Client: What is the starting design, and how does it sit on its target?

Consultant: It is a 64-residue minibinder against an acetyltransferase of the GNAT family. Every structure and outcome here is computed rather than measured.

Target: MALQLIDYQHQYQPYFEKLNKAWLEKYFTVEPLDKWVLENPEEALLQHGGKIYFVTLNGAIVGTVALRFIEDGVYEMTKMAVDFNCHGAGAGQFLCQSAIDKAREMGMEKLMLWSNRVLENAIHIYRKLGFIEVPVVKGAYGRADIQMEINFK

Starting binder: QSLLRSLREFRYFPPEMQREMRRIIEENERRGASDREIMRAVSKYWLRSTGERYRAYRRRRRRR

Co-folded model of the target and the binder:
């Protein structure tokens, strides 16, 4: 089992886009706001203090996750997607744990996320890894009905 | 407006965000901006607004 985390590079942008679009199309739909972010992650996320990571399985990119800057010490974990053909290899939990580890290494106070309760496996992973449910701050996603966070401080 | 209809989640945003998104779309349409340019502007507002709303929420919940 050779899961590895790698940093974003410009040539990997198509994987960020493709993995997230496939995930959204399966569970929801690709809304225009999401489409723009996915097609322009450097401008939308990285230029504002964000981070994007990928997971490889045996050298092939199979998943991605982003950390979006909210304020000093606070990031949103977002745009997590794993190739449907490698479910069961632990890539989703690996990405989530890796995002937590990166936030801790960066000295963050809090990592937070919005999700939807129909995504039961994802919510289970988040709880397992230490995320707790908090009241939903509206305005992030129309499809979101749960908000979670993990506090490091 | 066809661009607003493509934003299926639009009606679930807070009213203030709905008003501002509409204002941004309409202003840029008047300038002759393409749909891509308009969506860039709306998406940047969306990202900024979600951050601002979260920060305001945190201030209200901060202990004294």
């Amino acid at each position: 089992m050779a899961l590895q985390l790698i940093d974003y590079q410009h040539q990997y942008q198509p994987y960020f886009e493709k993995l997230n679009k496939a995930w959204l199309e399966k569970y929801f739909t690709v809304e225009p706001l999401d489409k723009w972010v996915l097609e322009n992650p450097e401008e939308a996320l990285l230029q504002h203090g964000g981070k994007i990571y990928f997971v490889t399985l045996n050298g092939a990119i199979v998943g991605t996750v982003a950390l979006r800057f909210i304020e000093d010490g606070v990031y949103e974990m977002t745009k997590m997607a794993v190739d449907f053909n490698c479910h069961g290899a632990g890539a989703g939990q690996f990405l989530c744990q890796s995002a937590i580890d990166k936030a801790r290494e960066m000295g963050m106070e809090k990592l937070m996320l919005w999700s939807n309760r129909v995504l039961e496996n994802a919510i289970h992973i988040y709880r397992k890894l230490g995320f707790i449910e908090v009241p939903v701050v509206k305005g992030a996603y129309g499809r979101a009905d749960i908000q979670m966070e993990i506090n490091f401080k | 407006q066809s661009l607003l209809r493509s934003l299926r989640e639009f009606r679930y945003f807070p009213p203030e965000m709905q008003r501002e998104m509409r204002r941004i779309i309409e202003e840029n349409e008047r300038r002759g901006a393409s749909d891509r340019e308009i969506m860039r502007a709306v998406s940047k507002y969306w990202l900024r607004s979600t951050g601002e709303r979260y920060r305001a929420y945190r201030r209200r919940r901060r202990r004294r």

The binder's long third helix runs from the target's helical patch around L33 and W36 to the strands bearing R68 and E71. A binder loop lies against the target's E31 and its loop from K138 to R143.

Client: The binder's loop residue E9 pairs with target R143 but sits near the like-charged E31. Its R58, on the long helix, pairs with target E71 and E109. Is the E9G, R58E variant going to bind worse?

Consultant: No, about equally, by prediction. G9 only grazes the target, while E58 pairs with target K110 but approaches E149. Gains and losses may cancel. The starting design remains the running best.

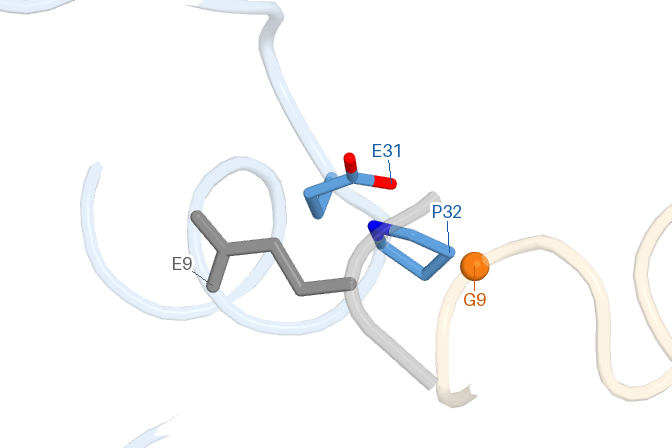
E9G near target E31 and P32, with the old binder laid onto the new pose, the old side chain gray, the new one orange and target residues blue. Throughout, dashed lines are the polar contacts of just the one model drawn; the description keeps to bonds found in a majority of the models.

Client: T50, on the long helix, hydrogen-bonds to target R68 and rests on A140. T50E: good idea or bad idea for binding?

Consultant: Bad idea; predicted binding drops sharply, so we keep threonine. E50 forms a salt bridge with target R68 but also nears the acidic E76, and binder F13 and P14 lose contacts. A longer, charged side chain probably fits poorly here.

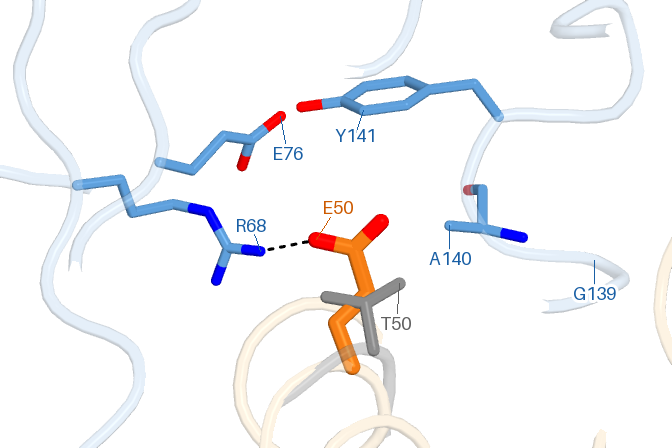
T50E with target R68, E76 and A140.

Client: On the same helix, S43 touches target W36, and Y57 touches target V137. After S43W and Y57W, does the binder bind more or less avidly?

Consultant: More avidly, the predictions suggest, and this becomes the running best. W43 spreads over target L33, W36, V37, A44 and R68, hydrogen-bonding to A44's backbone. W57 reaches target V134 and P135 too. Both rings plausibly bury greasy surface, but this variant cannot divide the credit.

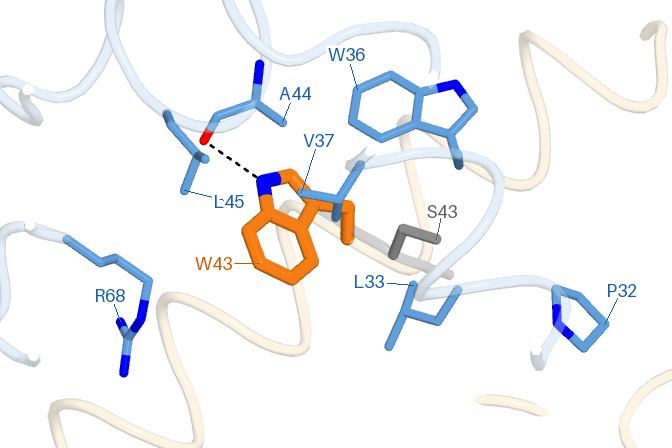
S43W with target L33, W36, V37, A44 and R68.

Client: L7, in the binder's loop, leans on target P32. Is binding preserved, improved or reduced following L7F?

Consultant: Improved, as modelled, so F7 joins the running best. It covers target L33 as well as P32, and a broad ring likely suits that nonpolar pair.

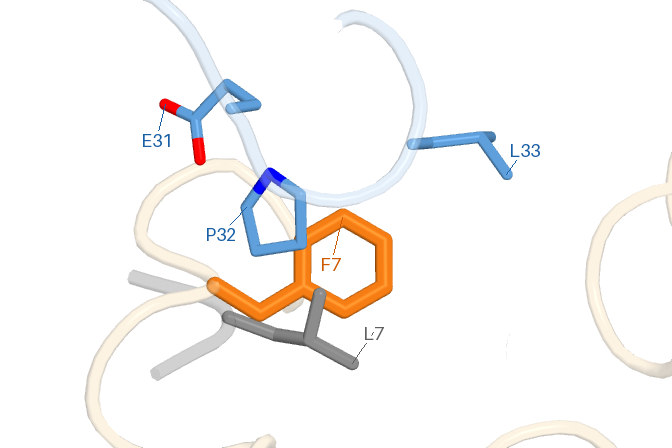
L7F with target E31, P32 and L33.

Client: R40, on the long helix, lies against target W36 and forms a salt bridge with E43. Is binding lost with R40K?

Consultant: No, it is predicted to be preserved. Lysine makes the same contacts, presumably because it also offers a long stem and a positive tip. With no gain, R40 stays.

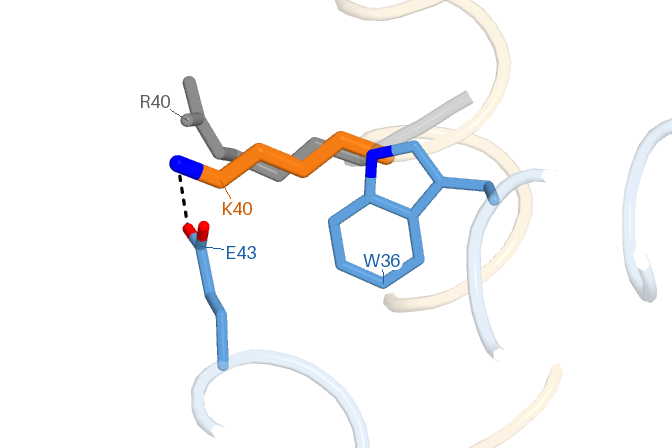
R40K with target W36 and E43.

Client: In the running best, R58 pairs with target E71. Is the R58M variant going to bind worse?

Consultant: No, the computed binding is about equal, and R58 stays. Methionine loses the salt bridge and just brushes target K110, so that charge pair seems dispensable.

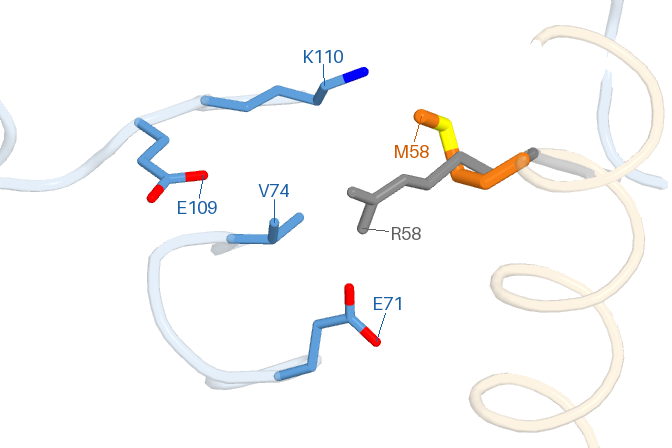
R58M with target E71 and K110.

Client: R61, near the binder's tail, touches target V134 and pairs with E149, but sits near the positive K110. R61I: good idea or bad?

Consultant: Neither, really. Predicted binding holds steady, so we keep R61. Isoleucine rests on target P135, perhaps shedding an attraction and a repulsion of similar weight.

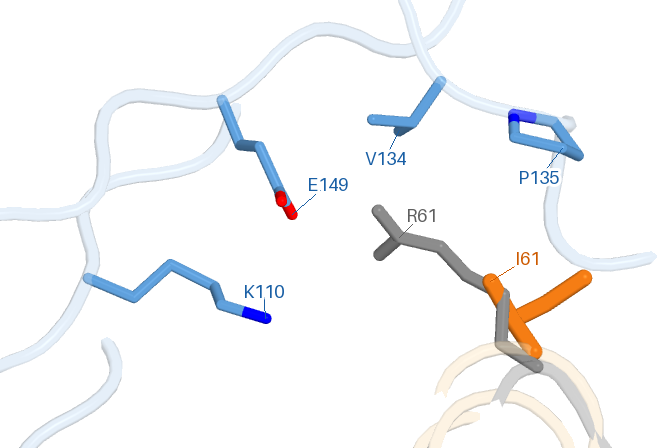
R61I with target K110, V134, P135 and E149.

Client: M17, on the binder's second helix, touches target G139. After M17Y, plus R61V at the position we just discussed, is binding more or less avid?

Consultant: Less avid, by prediction, and neither is kept. Y17 finds no lasting contact, V61 meets target P135, and binder W46 loses its hydrogen bond to target A140. Since the similar R61I is tolerated, I suspect M17Y, though it is not isolated.

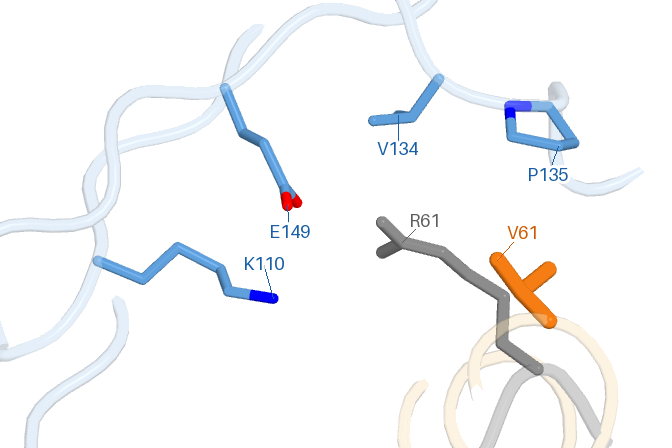
R61V with target K110, V134, P135 and E149.

Client: Take M17 again, against target G139, and R40, against target W36 and E43. Is binding preserved, improved or reduced following M17P with R40N?

Consultant: Reduced, in the models, so both are dropped. P17 makes no stable contact, and binder N40 keeps target W36 but loses the salt bridge. Proline can also distort a helix, so either replacement could be responsible.

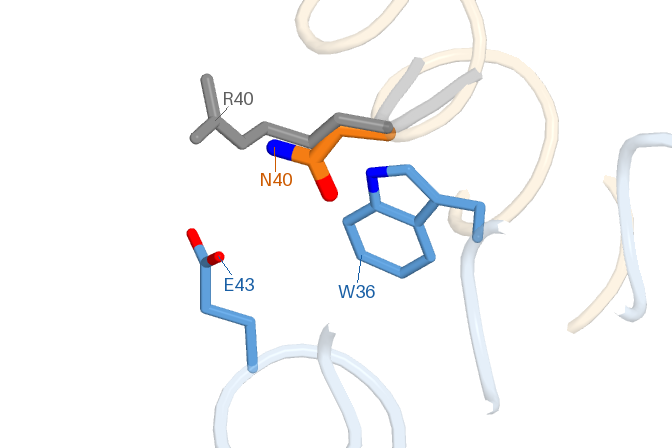
R40N with target W36 and E43.

Client: Is binding lost with R40L alone, at that same spot beside target W36 and E43?

Consultant: Yes, predicted binding declines steeply, and R40 stays. The binder adopts a different pose, with leucine holding no steady contact. Alongside the lysine and asparagine variants, this suggests a long, positive side chain helps set the pose.

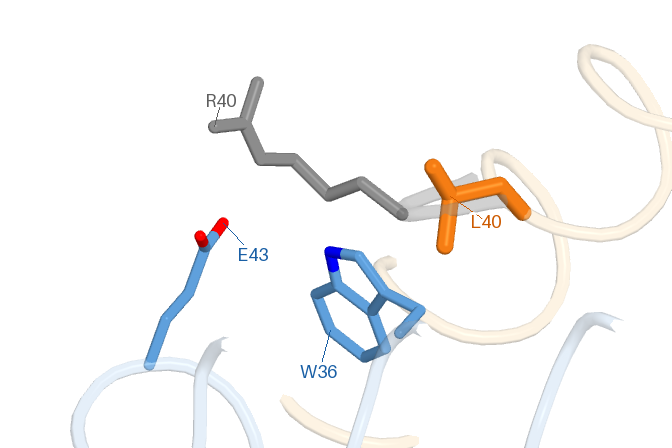
R40L with target W36 and E43.

Client: The binder's W57 covers target V134, P135 and V137 and hydrogen-bonds to P135's backbone. Is the W57A variant going to bind worse?

Consultant: No, better, according to the predictions, making it the running best. Alanine touches only target V137, while the distant binder E9 gains bonds to target G142 and R143. The local contacts don't explain the gain; perhaps less bulk lets the binder settle. It also hints that W43 drove the earlier paired improvement.

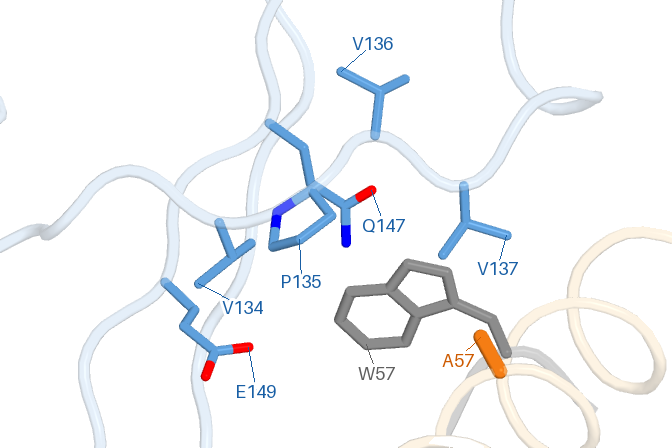
W57A with target V134, P135 and V137.

Client: R8, in the binder's loop, hydrogen-bonds through its backbone to target E31. R8D: good idea or bad?

Consultant: Bad idea; modelled binding drops, so R8 stays. D8 has no lasting contact, and binder F7 comes off target P32 and L33. Another negative charge near the target's E31 may displace the loop.

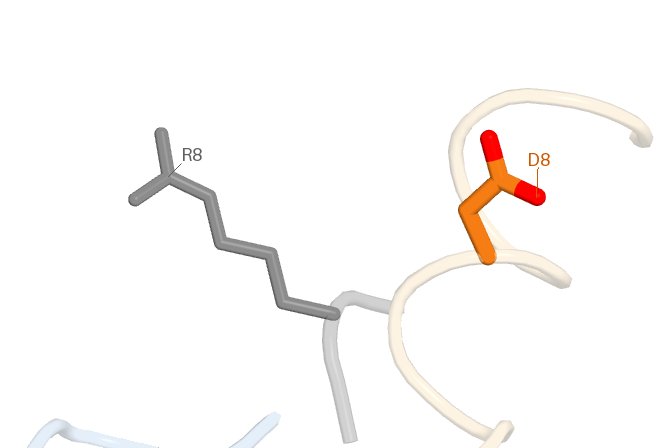
R8D, with the old binder laid onto the new pose and no target residue close enough to draw.

Client: In that loop, F13 contacts target L33, G139 and Y141, and P14 contacts target K138 and G139. After F13Y and P14A, is binding more or less avid?

Consultant: Apparently neither; predicted binding looks unchanged, and neither is kept. Y13 rests on target A140, and A14 forms a backbone hydrogen bond with target G139. These may offset the contacts lost.

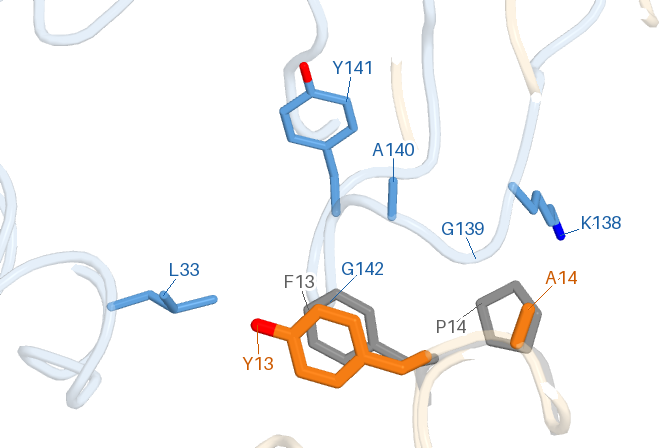
F13Y and P14A with target L33, K138, G139, A140 and Y141.

Client: Is binding preserved, improved or reduced following F13N, at that same contact with target L33, G139 and Y141?

Consultant: Reduced, as computed, so F13 stays. Asparagine only skims target G139. A small polar group probably cannot replace a ring's packing.

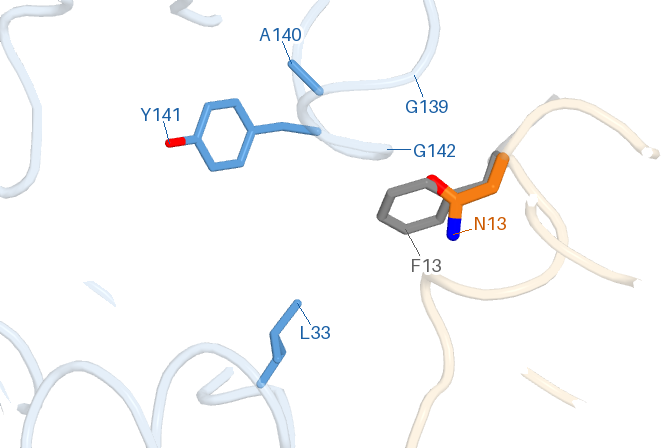
F13N with target L33, G139 and Y141.

Client: Its neighbor Y12 lies against target G142. Is binding lost with Y12N?

Consultant: No, it is expected to hold, though without a gain we keep Y12. Asparagine still touches target G142 and hydrogen-bonds to its backbone, so a ring seems optional here.

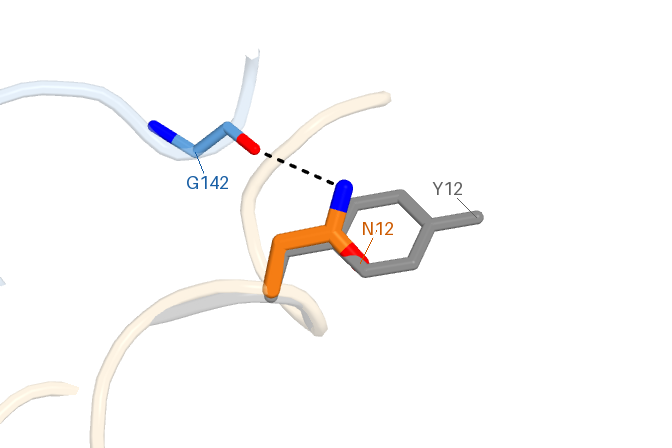
Y12N with target G142.

Client: S6, on the binder's first helix, grazes target E31 and P32, and F13 still meets target L33, G139 and Y141. Is the S6N, F13K variant going to bind worse?

Consultant: Yes, worse by prediction, and both are dropped. N6 grazes target P32, while K13 trades ring packing for hydrogen bonds to the backbone of target G139 and A140. That fits an aromatic preference at position 13, although S6N may contribute.

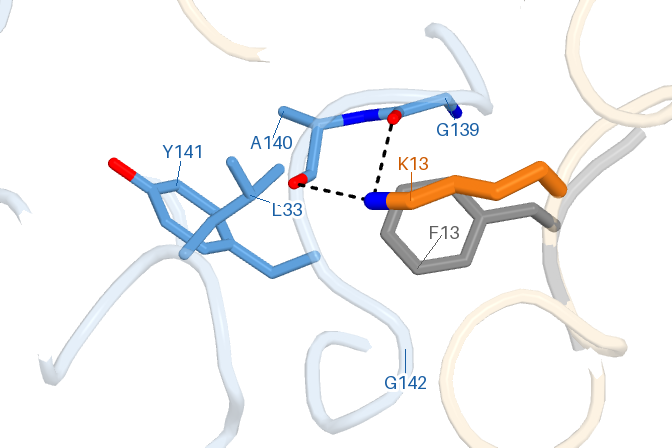
F13K with target L33, G139, A140 and Y141.

Client: R55, on the long helix, forms a salt bridge with target E71. R55N: good idea or bad?

Consultant: Neither; computed binding holds steady, and R55 stays. Asparagine still touches target E71 without the charge pair, which apparently adds little.

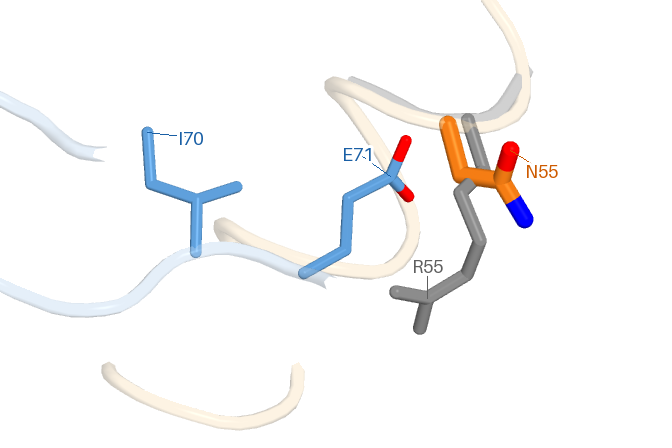
R55N with target I70 and E71.

Client: R58 also pairs with target E71. After R58K, is binding more or less avid?

Consultant: Predicted binding looks unchanged, so R58 stays. Lysine keeps the salt bridge, but methionine fares as well without it, so the position seems permissive.

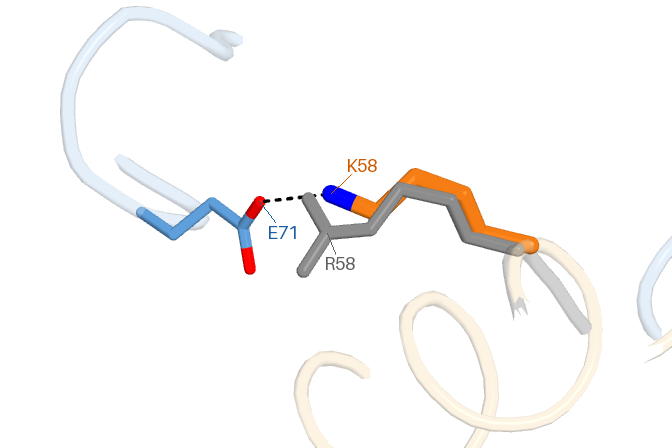
R58K with target E71.

Client: On the long helix, M39 covers target P32, L33 and W36, while W43 meets target W36, V37 and A44. Is binding preserved, improved or reduced following M39I with W43T?

Consultant: Reduced, the models indicate, and neither is kept. I39 retains only target W36. T43 touches target L33 and W36 but loses V37 and A44. Shorter, branched side chains likely underfill this patch, though their effects cannot be separated.

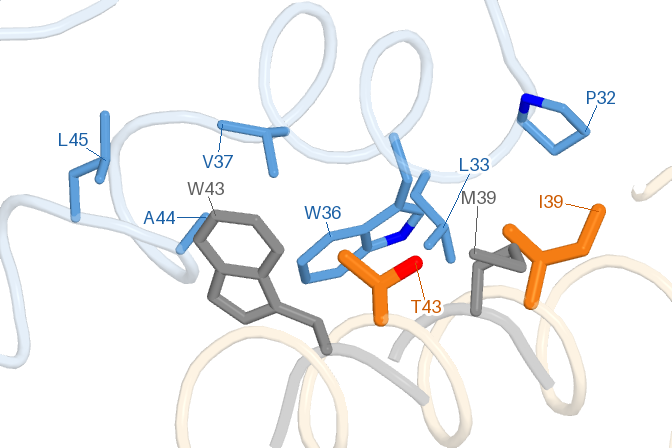
W43T and M39I with target P32, L33, W36, V37 and A44.

Client: Which design is best overall?

Consultant: The one carrying L7F, S43W and Y57A, the last reached through tryptophan. It is predicted to bind far better than the start, with a confidently modelled interface.

Final binder: QSLLRSFREFRYFPPEMQREMRRIIEENERRGASDREIMRAVWKYWLRSTGERYRAARRRRRRR

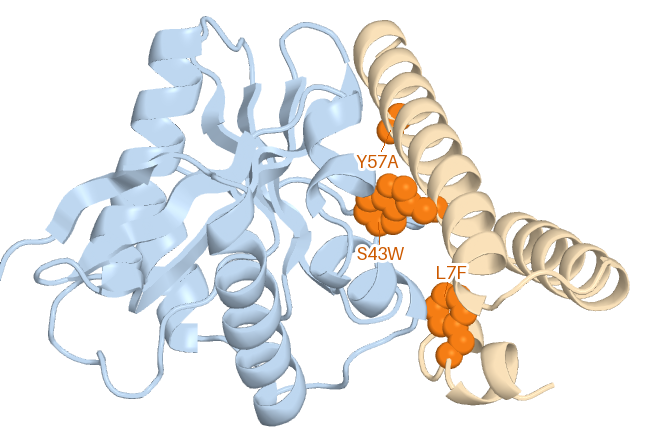
The final complex, with the target pale blue, the binder pale orange and side chains that differ from the start as orange spheres.

Client: So what does this target want from a binder?

Consultant: The predictions favor large nonpolar side chains over the target's P32, L33, W36 and V37: phenylalanine at binder position 7 and, on evidence from paired replacements, tryptophan at 43 and methionine at 39. They favor an aromatic ring at 13, and perhaps methionine at 17, against the target loop around G139. Position 40 does best with arginine or lysine facing target E43, and 57 with alanine rather than tryptophan. Binder W46 and Y54 pack extensively but are never varied, so their preferences are unknown. Positions 12, 55, 58 and 61 look tolerant.

The predictions argue against aspartate at 8, asparagine at 13, and especially leucine at 40 or glutamate in place of threonine at 50, where even a new salt bridge comes with much weaker modelled binding.